Engineer: How does a binder cover an oily patch ringed by charges? That is the problem on this target, a DNA-binding phage protein from Pseudomonadota, and the starting point is a 92-residue minibinder.

Target: MALTRDFKETVKARAERDPEFRVALLEEALDAFLNADLNTGKVLLRDYVNATVGFEQLGAQLQKSPKSLMRMLGERGNPRADNLFAVVAHLKAHEGVSFSVRRSGRP

Starting binder: SREREYLFQLAAILYAVDIPEEKFEEAYEKVAKELGIEELIKKYKEVLEFFKAHFRRIRNDKKASSELLRYVRIEIKLNPELFEKLIKLLNQ

Predicted structure:
Amino acid sequence: MALTRDFKETVKARAERDPEFRVALLEEALDAFLNADLNTGKVLLRDYVNATVGFEQLGAQLQKSPKSLMRMLGERGNPRADNLFAVVAHLKAHEGVSFSVRRSGRP
Amino acid sequence: SREREYLFQLAAILYAVDIPEEKFEEAYEKVAKELGIEELIKKYKEVLEFFKAHFRRIRNDKKASSELLRYVRIEIKLNPELFEKLIKLLNQ
């Protein structure tokens, strides 16, 4: 990572306090997945989890080991679709939000 | 603090709009004056010092640039009025 610890701590603190910022992390993660940018989507999901429930609690909630979840969302993880979307669906429910897909205008 | 986070948001947006390095501090101070937050940037001067110290490194590192721009995109989405105001100020 090229950004400093201060910047990452600022982002985490913002996500801990600001529900709109947390929801935006999830939205940006989904957008990344829809653009086939798996690495960006995984980074944003990790940021969300670290600022909210943490991997220990996420693991308990999904009945999966925390290490398996960390590895799945890690830099080299290539999660199966069912596992990835189970995480996404859980985090969406945790925030109490619904996402819908809309098509924007043609480029 | 919330004020420090706000200043990071502001500085990151200014960084993302591709202001030349030599104009960055001037732009940050101009925007702070127009927003009435000159005392905040003095109180949290480490925000400006971070961007001054890392300006070229971040711009020359695709991973760092991508991470920063990702969070800037989120901040603009959450506060498009601030972004519009900043663009107007920078075009003066």

Analyst: Burying oily surface is generally favorable, while burying charge without a partner is costly. All structures and outcomes here come from computation, not experiment.

Engineer: The first round is R57E, in the binder's fourth helix, where the arginine only grazes target T4. What happens?

Analyst: The modelled interaction stays about the same. The glutamate finds no steady partner, which may be why reversing the charge matters little. The starting design remains the parent sequence, the best so far, on which each edit is made.

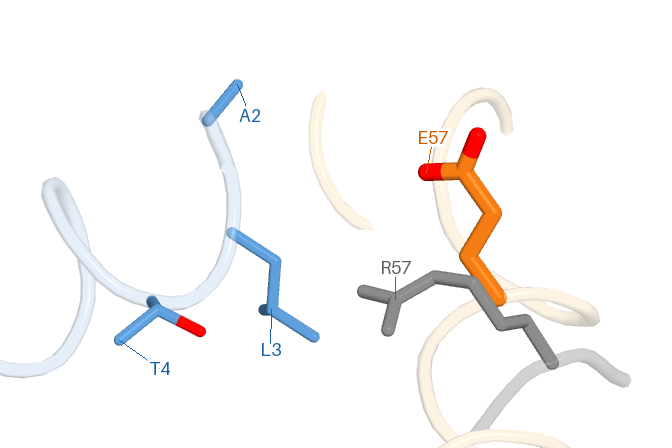
Binder edit R57E, with the old side chain gray, the new one orange, and target A2, L3 and T4 blue. Throughout, dashed lines are the polar contacts of just the one model drawn; the text counts only contacts that most of the models share.

Engineer: In the fifth helix, binder L78 rests against target E20 and F21. What about L78I?

Analyst: There is little change in the modelled interaction. Isoleucine keeps the contact with target F21, so a similar oily side chain seems acceptable. The parent sequence stays.

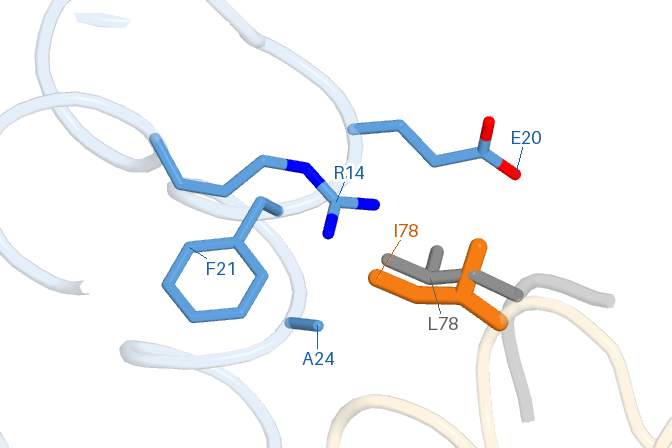
Binder edit L78I beside target E20, F21 and A24.

Engineer: And L78R, replacing that same leucine beside target E20 and F21?

Analyst: The modelled interaction gets weaker. No reliable pose emerges, so contacts cannot explain it, though a charge may sit poorly against the target's F21 ring.

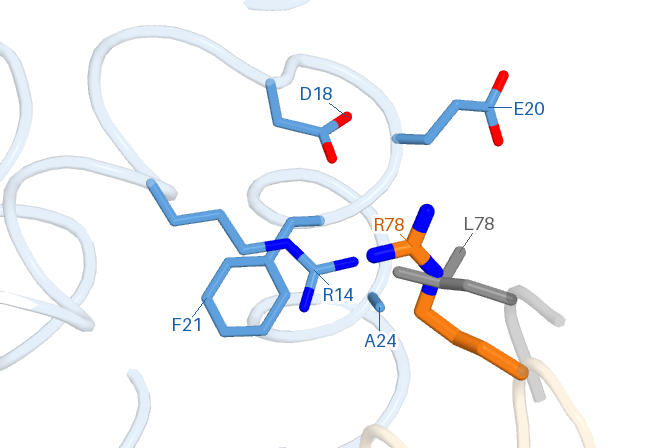
Binder edit L78R with target R14, E20 and F21.

Engineer: Binder H54, in the fourth helix, lies against target T4. What does H54L do?

Analyst: It strengthens the modelled interaction and enters the parent sequence. The leucine only brushes target L3, while binder R70 gains a salt bridge to target E28 and contact with D31. The benefit may therefore be indirect, through how the helices settle.

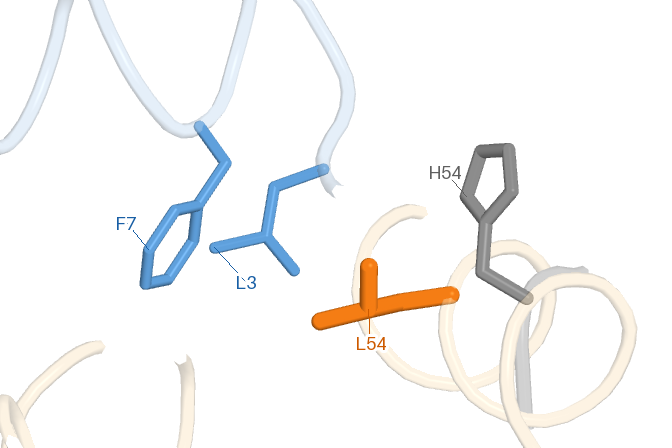
Binder edit H54L near target L3 and F7, with the old binder laid onto the new pose.

Engineer: With binder L54 in place, how does L78R fare, again replacing the leucine on target E20 and F21?

Analyst: The modelled interaction gets much weaker. The pose is again uncertain, but the results in both backgrounds suggest that this position prefers a nonpolar side chain.

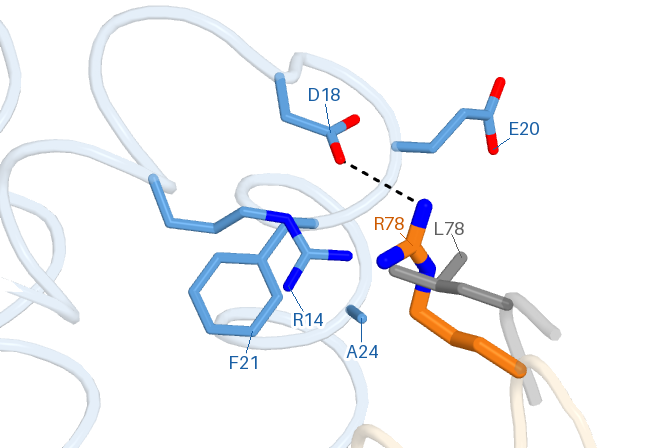
Binder edit L78R among target D18, E20, F21 and A24.

Engineer: This round pairs E5D with R57E. Binder E5, in the first helix, forms a salt bridge with target R17, and binder R57 skims target T4.

Analyst: Together they make the modelled interaction much stronger, and both are carried forward. D5 keeps the bridge and also meets target R14, while E57 settles against target T4. Binder L54 reaches target F7, and binder R2 no longer sits near the like charge of target R17. R57E alone is neutral in the first round, which hints at E5D, but the parent sequence differs, so neither edit is isolated.

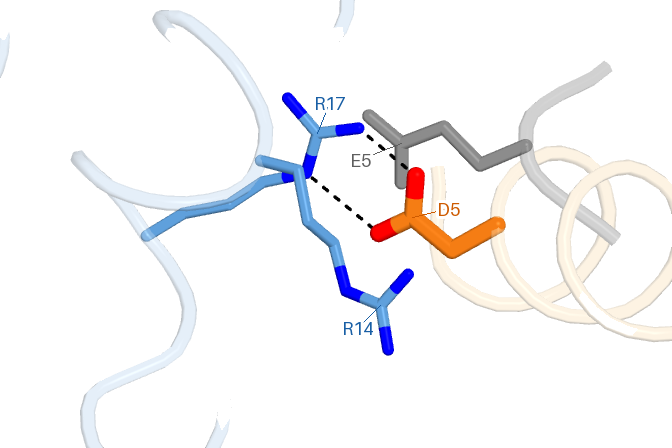
Binder edit E5D with target R14 and R17.

Engineer: Binder I58, in the fourth helix, makes glancing contact with target L3. What comes of I58F?

Analyst: The modelled interaction holds about level, so the edit is not kept. The ring reaches target T4 and F7, but the pose shifts and binder F8 loses target F7. Gains and losses plausibly cancel.

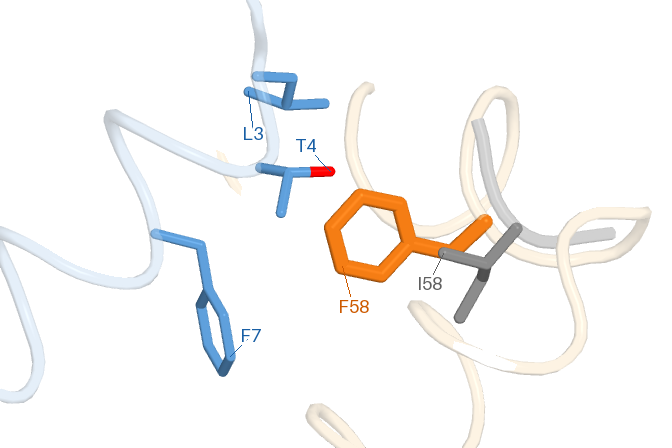
Binder edit I58F beside target L3, T4 and F7.

Engineer: What about D5G with R70G? Binder D5 engages target R14 and R17, while R70, in the binder's fifth helix, bridges to target E28 and D31 and touches A32 and T40.

Analyst: That pair weakens the modelled interaction. The glycines hardly reach the target, the salt bridges vanish, and binder R2 is back near target R17. Glycine also tends to loosen helices, and either edit could be responsible.

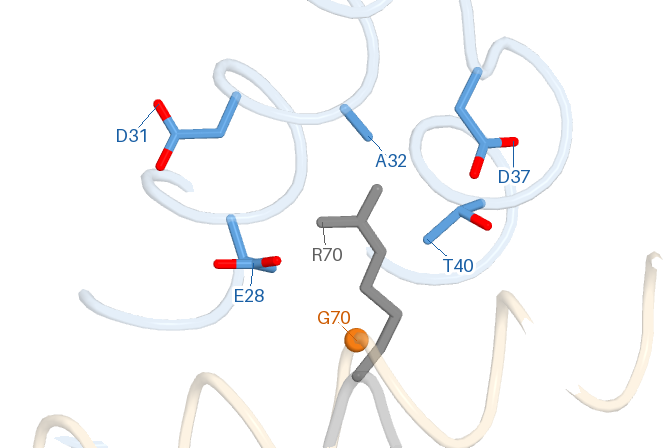
Binder edit R70G with target E28, D31, A32 and T40.

Engineer: Binder A64, in the fifth helix, sits against target A2. What does A64V do?

Analyst: The modelled interaction is essentially unchanged, and alanine stays. Valine has no lasting target contact, so its extra bulk apparently goes unused.

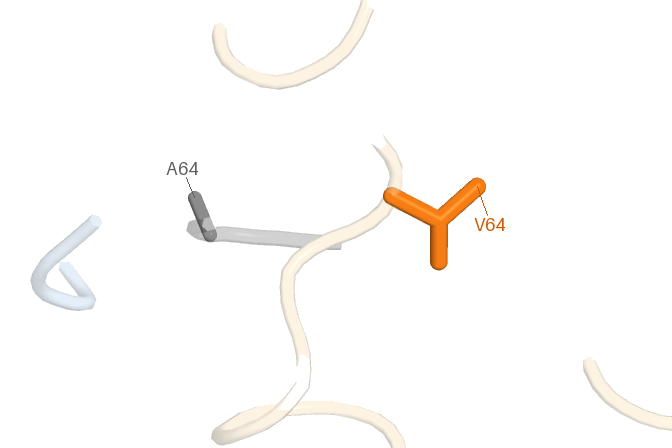
Binder edit A64V, with the old binder laid onto the new pose and no target residue close enough to draw.

Engineer: On the same helix, binder Y71 touches target L3, F7, V11, L25 and L44, and hydrogen-bonds to K8 and D47. What does Y71M do?

Analyst: A weaker modelled interaction results. Methionine contacts only target F7 and F21, and the hydrogen bonds are gone. It probably cannot replace a broad ring with a polar tip.

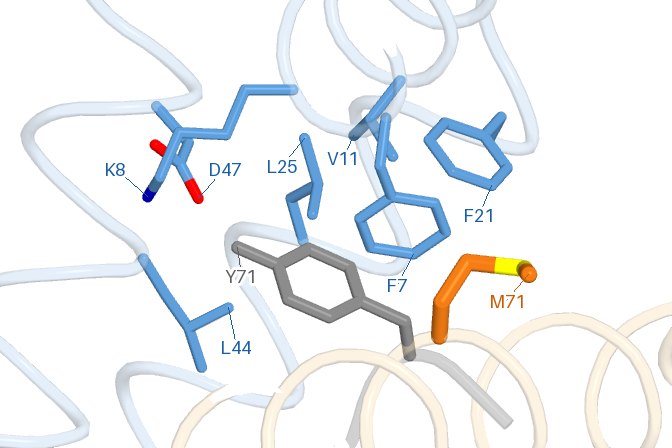
Binder edit Y71M among target F7, K8, F21 and D47.

Engineer: Then R70L, replacing the binder arginine that pairs with target E28 and D31 and lies along A32 and T40?

Analyst: The modelled interaction gets stronger, and L70 joins the parent sequence. Leucine touches just target T40 and gives up the salt bridges, so the contacts do not explain the gain. Perhaps those bridges barely repay the cost of ordering an arginine and stripping away its water.

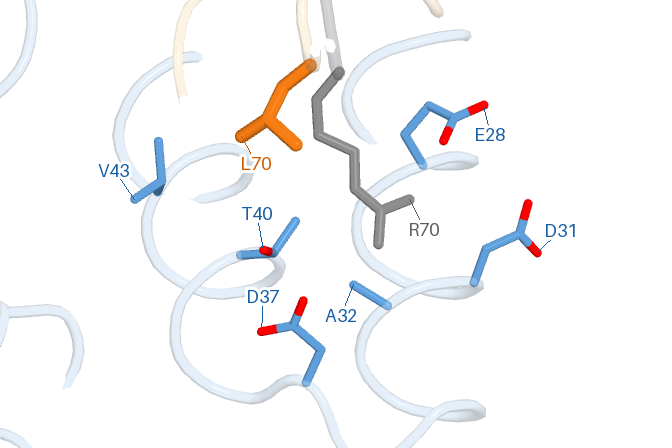
Binder edit R70L near target E28, D31 and T40.

Engineer: Binder F51, in the fourth helix, has no regular contact with the target. How does F51Y fare?

Analyst: The modelled interaction becomes much weaker. Tyrosine grazes target T10, while binder F50, E57 and E67 lose their contacts with target F7, T4 and L3, respectively. The added hydroxyl may disturb the binder's own packing.

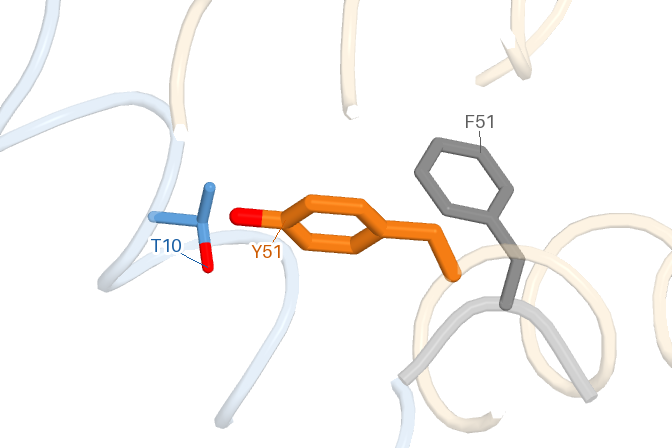
Binder edit F51Y near target T10.

Engineer: Binder N79, in a loop after the fifth helix, also lacks a steady target partner. What about N79F?

Analyst: It weakens the modelled interaction greatly. The ring scarcely reaches target R14, and binder D5 stops resting on that arginine. Asparagine may support a loop shape that phenylalanine cannot.

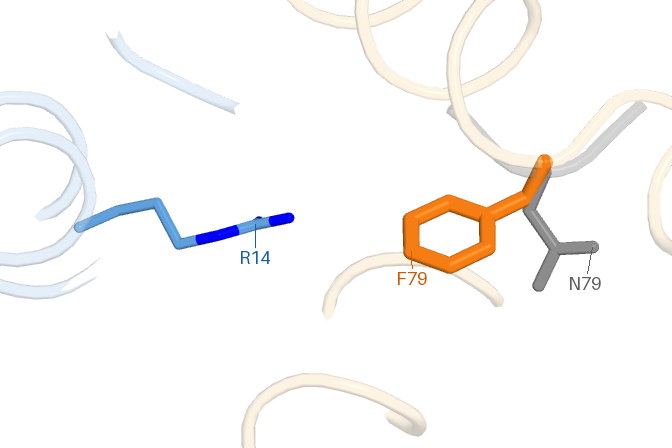
Binder edit N79F near target R14.

Engineer: Binder E75, in the fifth helix, forms a salt bridge with target R14 and leans on F21. What follows from E75L?

Analyst: The modelled interaction ends up far weaker. Leucine retains target F21 but cannot pair with R14, suggesting that the charge matters at this edge of the oily patch.

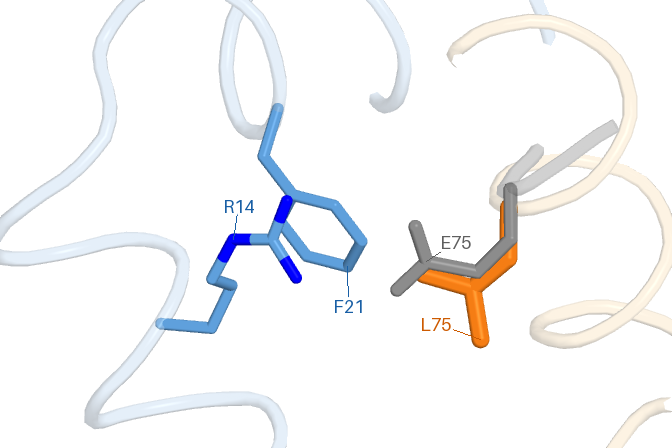
Binder edit E75L with target R14 and F21.

Engineer: Suppose E57L accompanies E75L. Binder E57 lies on target T4, and binder E75 meets target R14 and F21.

Analyst: Again the modelled interaction is much weaker. There is no dependable pose to inspect. Losing the partner for target R14 could suffice, so the effect of E57L is unclear.

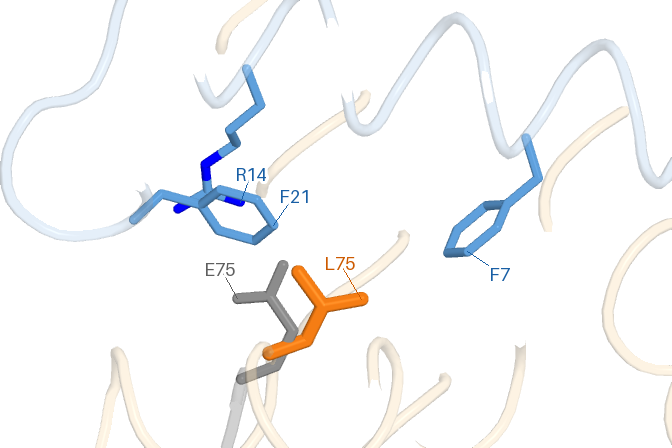
Binder edit E75L with target F7, R14 and F21.

Engineer: What about Y71F with R73H? Binder Y71 sits in the oily patch, hydrogen-bonded to target K8 and D47, and nearby binder R73 bridges to target E28.

Analyst: The modelled interaction weakens sharply. F71 touches target F7, V11 and F21 but lacks the hydroxyl for those bonds, and H73 trades the salt bridge for a hydrogen bond to target E28. The result with Y71M makes the hydroxyl a suspect, though these edits are not separated.

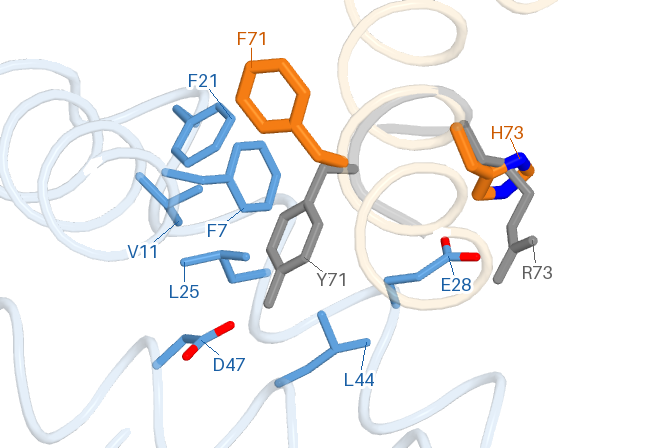
Binder edits Y71F and R73H with target F7, V11, F21, E28 and D47.

Engineer: How about R2K with N79F? Neither binder R2, in the first helix, nor binder N79, in its loop, keeps up a contact with the target.

Analyst: The pair leaves the modelled interaction far weaker. Lysine finds no regular partner, the ring only brushes target R14, and binder D5 again stops resting there. Since N79F alone also brings a large drop, it is probably enough to account for this one.

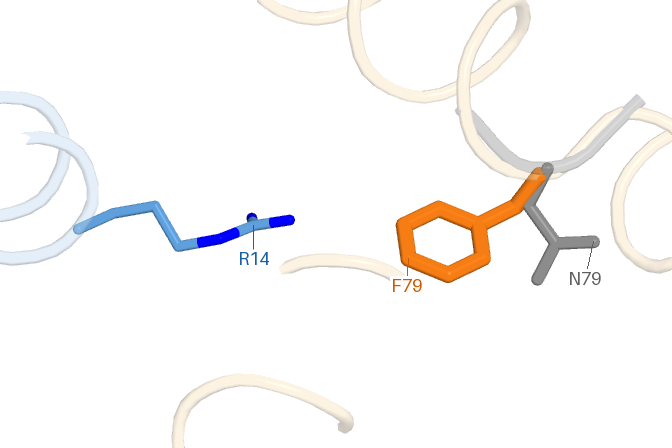
Binder edit N79F beside target R14.

Engineer: This round combines L70R and L78I. Binder L70 touches target T40, and binder L78 covers target E20 and F21.

Analyst: The modelled interaction comes out weaker, even though R70 bridges to target E28, D31 and D37, and binder I78 contacts target E20, F21 and A24. Since L78I is neutral and R70L helps in earlier rounds, the arginine is the likelier cause.

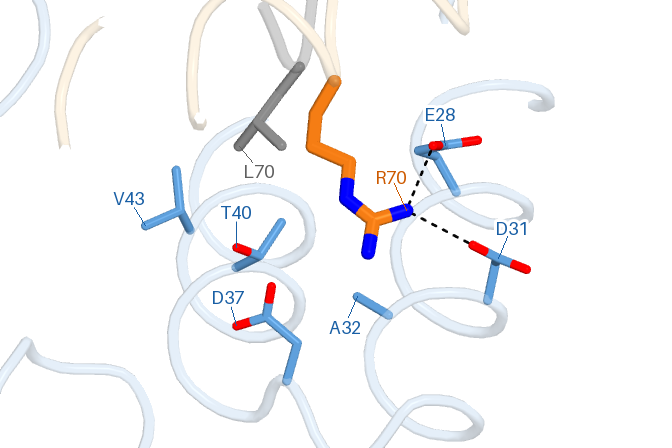
Binder edit L70R with target E28, D31, D37 and T40.

Engineer: And I19T with L70R? Binder I19 lies in a loop with no consistent target contact, while binder L70 rests on target T40.

Analyst: The modelled interaction gets much weaker. The threonine stays clear of the target, and the arginine pairs with target E28 and D31, while binder F8 and E75 lose target F7 and F21, respectively. New salt bridges may not make up for lost oily contact. Threonine could also unsettle the binder's fold, but I19T is not tried alone.

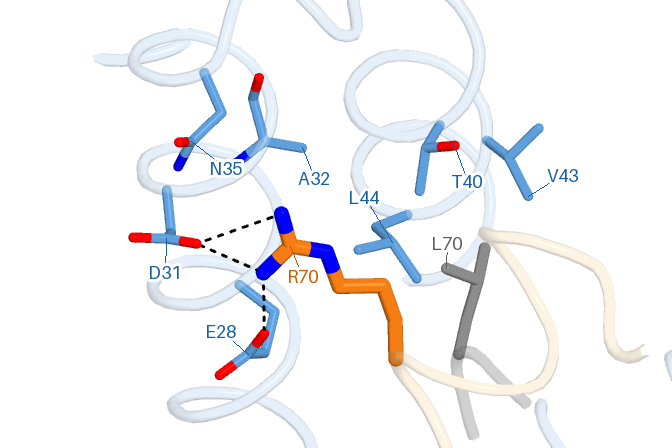
Binder edit L70R with target E28, D31, A32, T40 and L44.

Engineer: Which design is best overall?

Analyst: The parent sequence carrying E5D, H54L, R57E and R70L. Its modelled interaction is much stronger than that of the starting design, and its interface is predicted with confidence.

Final binder: SRERDYLFQLAAILYAVDIPEEKFEEAYEKVAKELGIEELIKKYKEVLEFFKALFREIRNDKKASSELLLYVRIEIKLNPELFEKLIKLLNQ

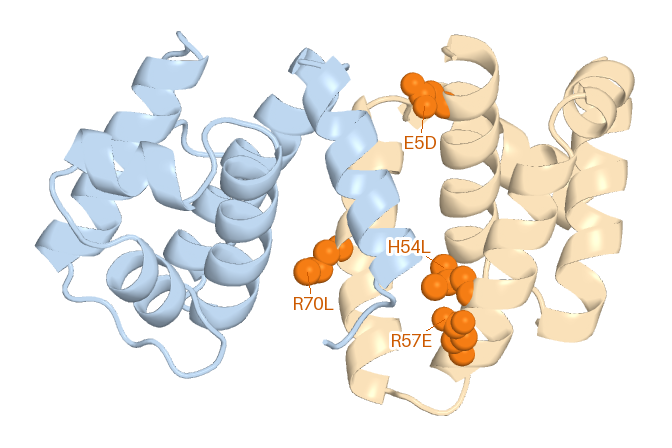
The whole final complex, with the target pale blue, the binder pale orange, and the side chains that differ from the start as orange spheres.

Engineer: So what does this target want from a binder?

Analyst: The predictions favor an oily center, carried largely by the binder's fifth helix. Tyrosine suits binder position 71, with its ring against target F7, V11 and L44 and hydrogen bonds to K8 and D47. Binder F8, F50, L54 and L68 surround target F7, while binder I74 and a leucine or isoleucine at 78 cover target F21.

At the rim, they favor acids at binder positions 5 and 75, facing target R17 and R14. Binder R73 and K77 meet target E28 and E27, though their value is not isolated. Leucine is preferred at binder position 70 despite arginine's salt bridges, so a charge pair is no guarantee of a gain.

They argue against arginine at binder position 78, leucine at 75, methionine at 71, and glycines at 5 and 70 together. They also favor keeping binder F51 and N79, which have no steady hold on the target but may support the shape that presents the interface.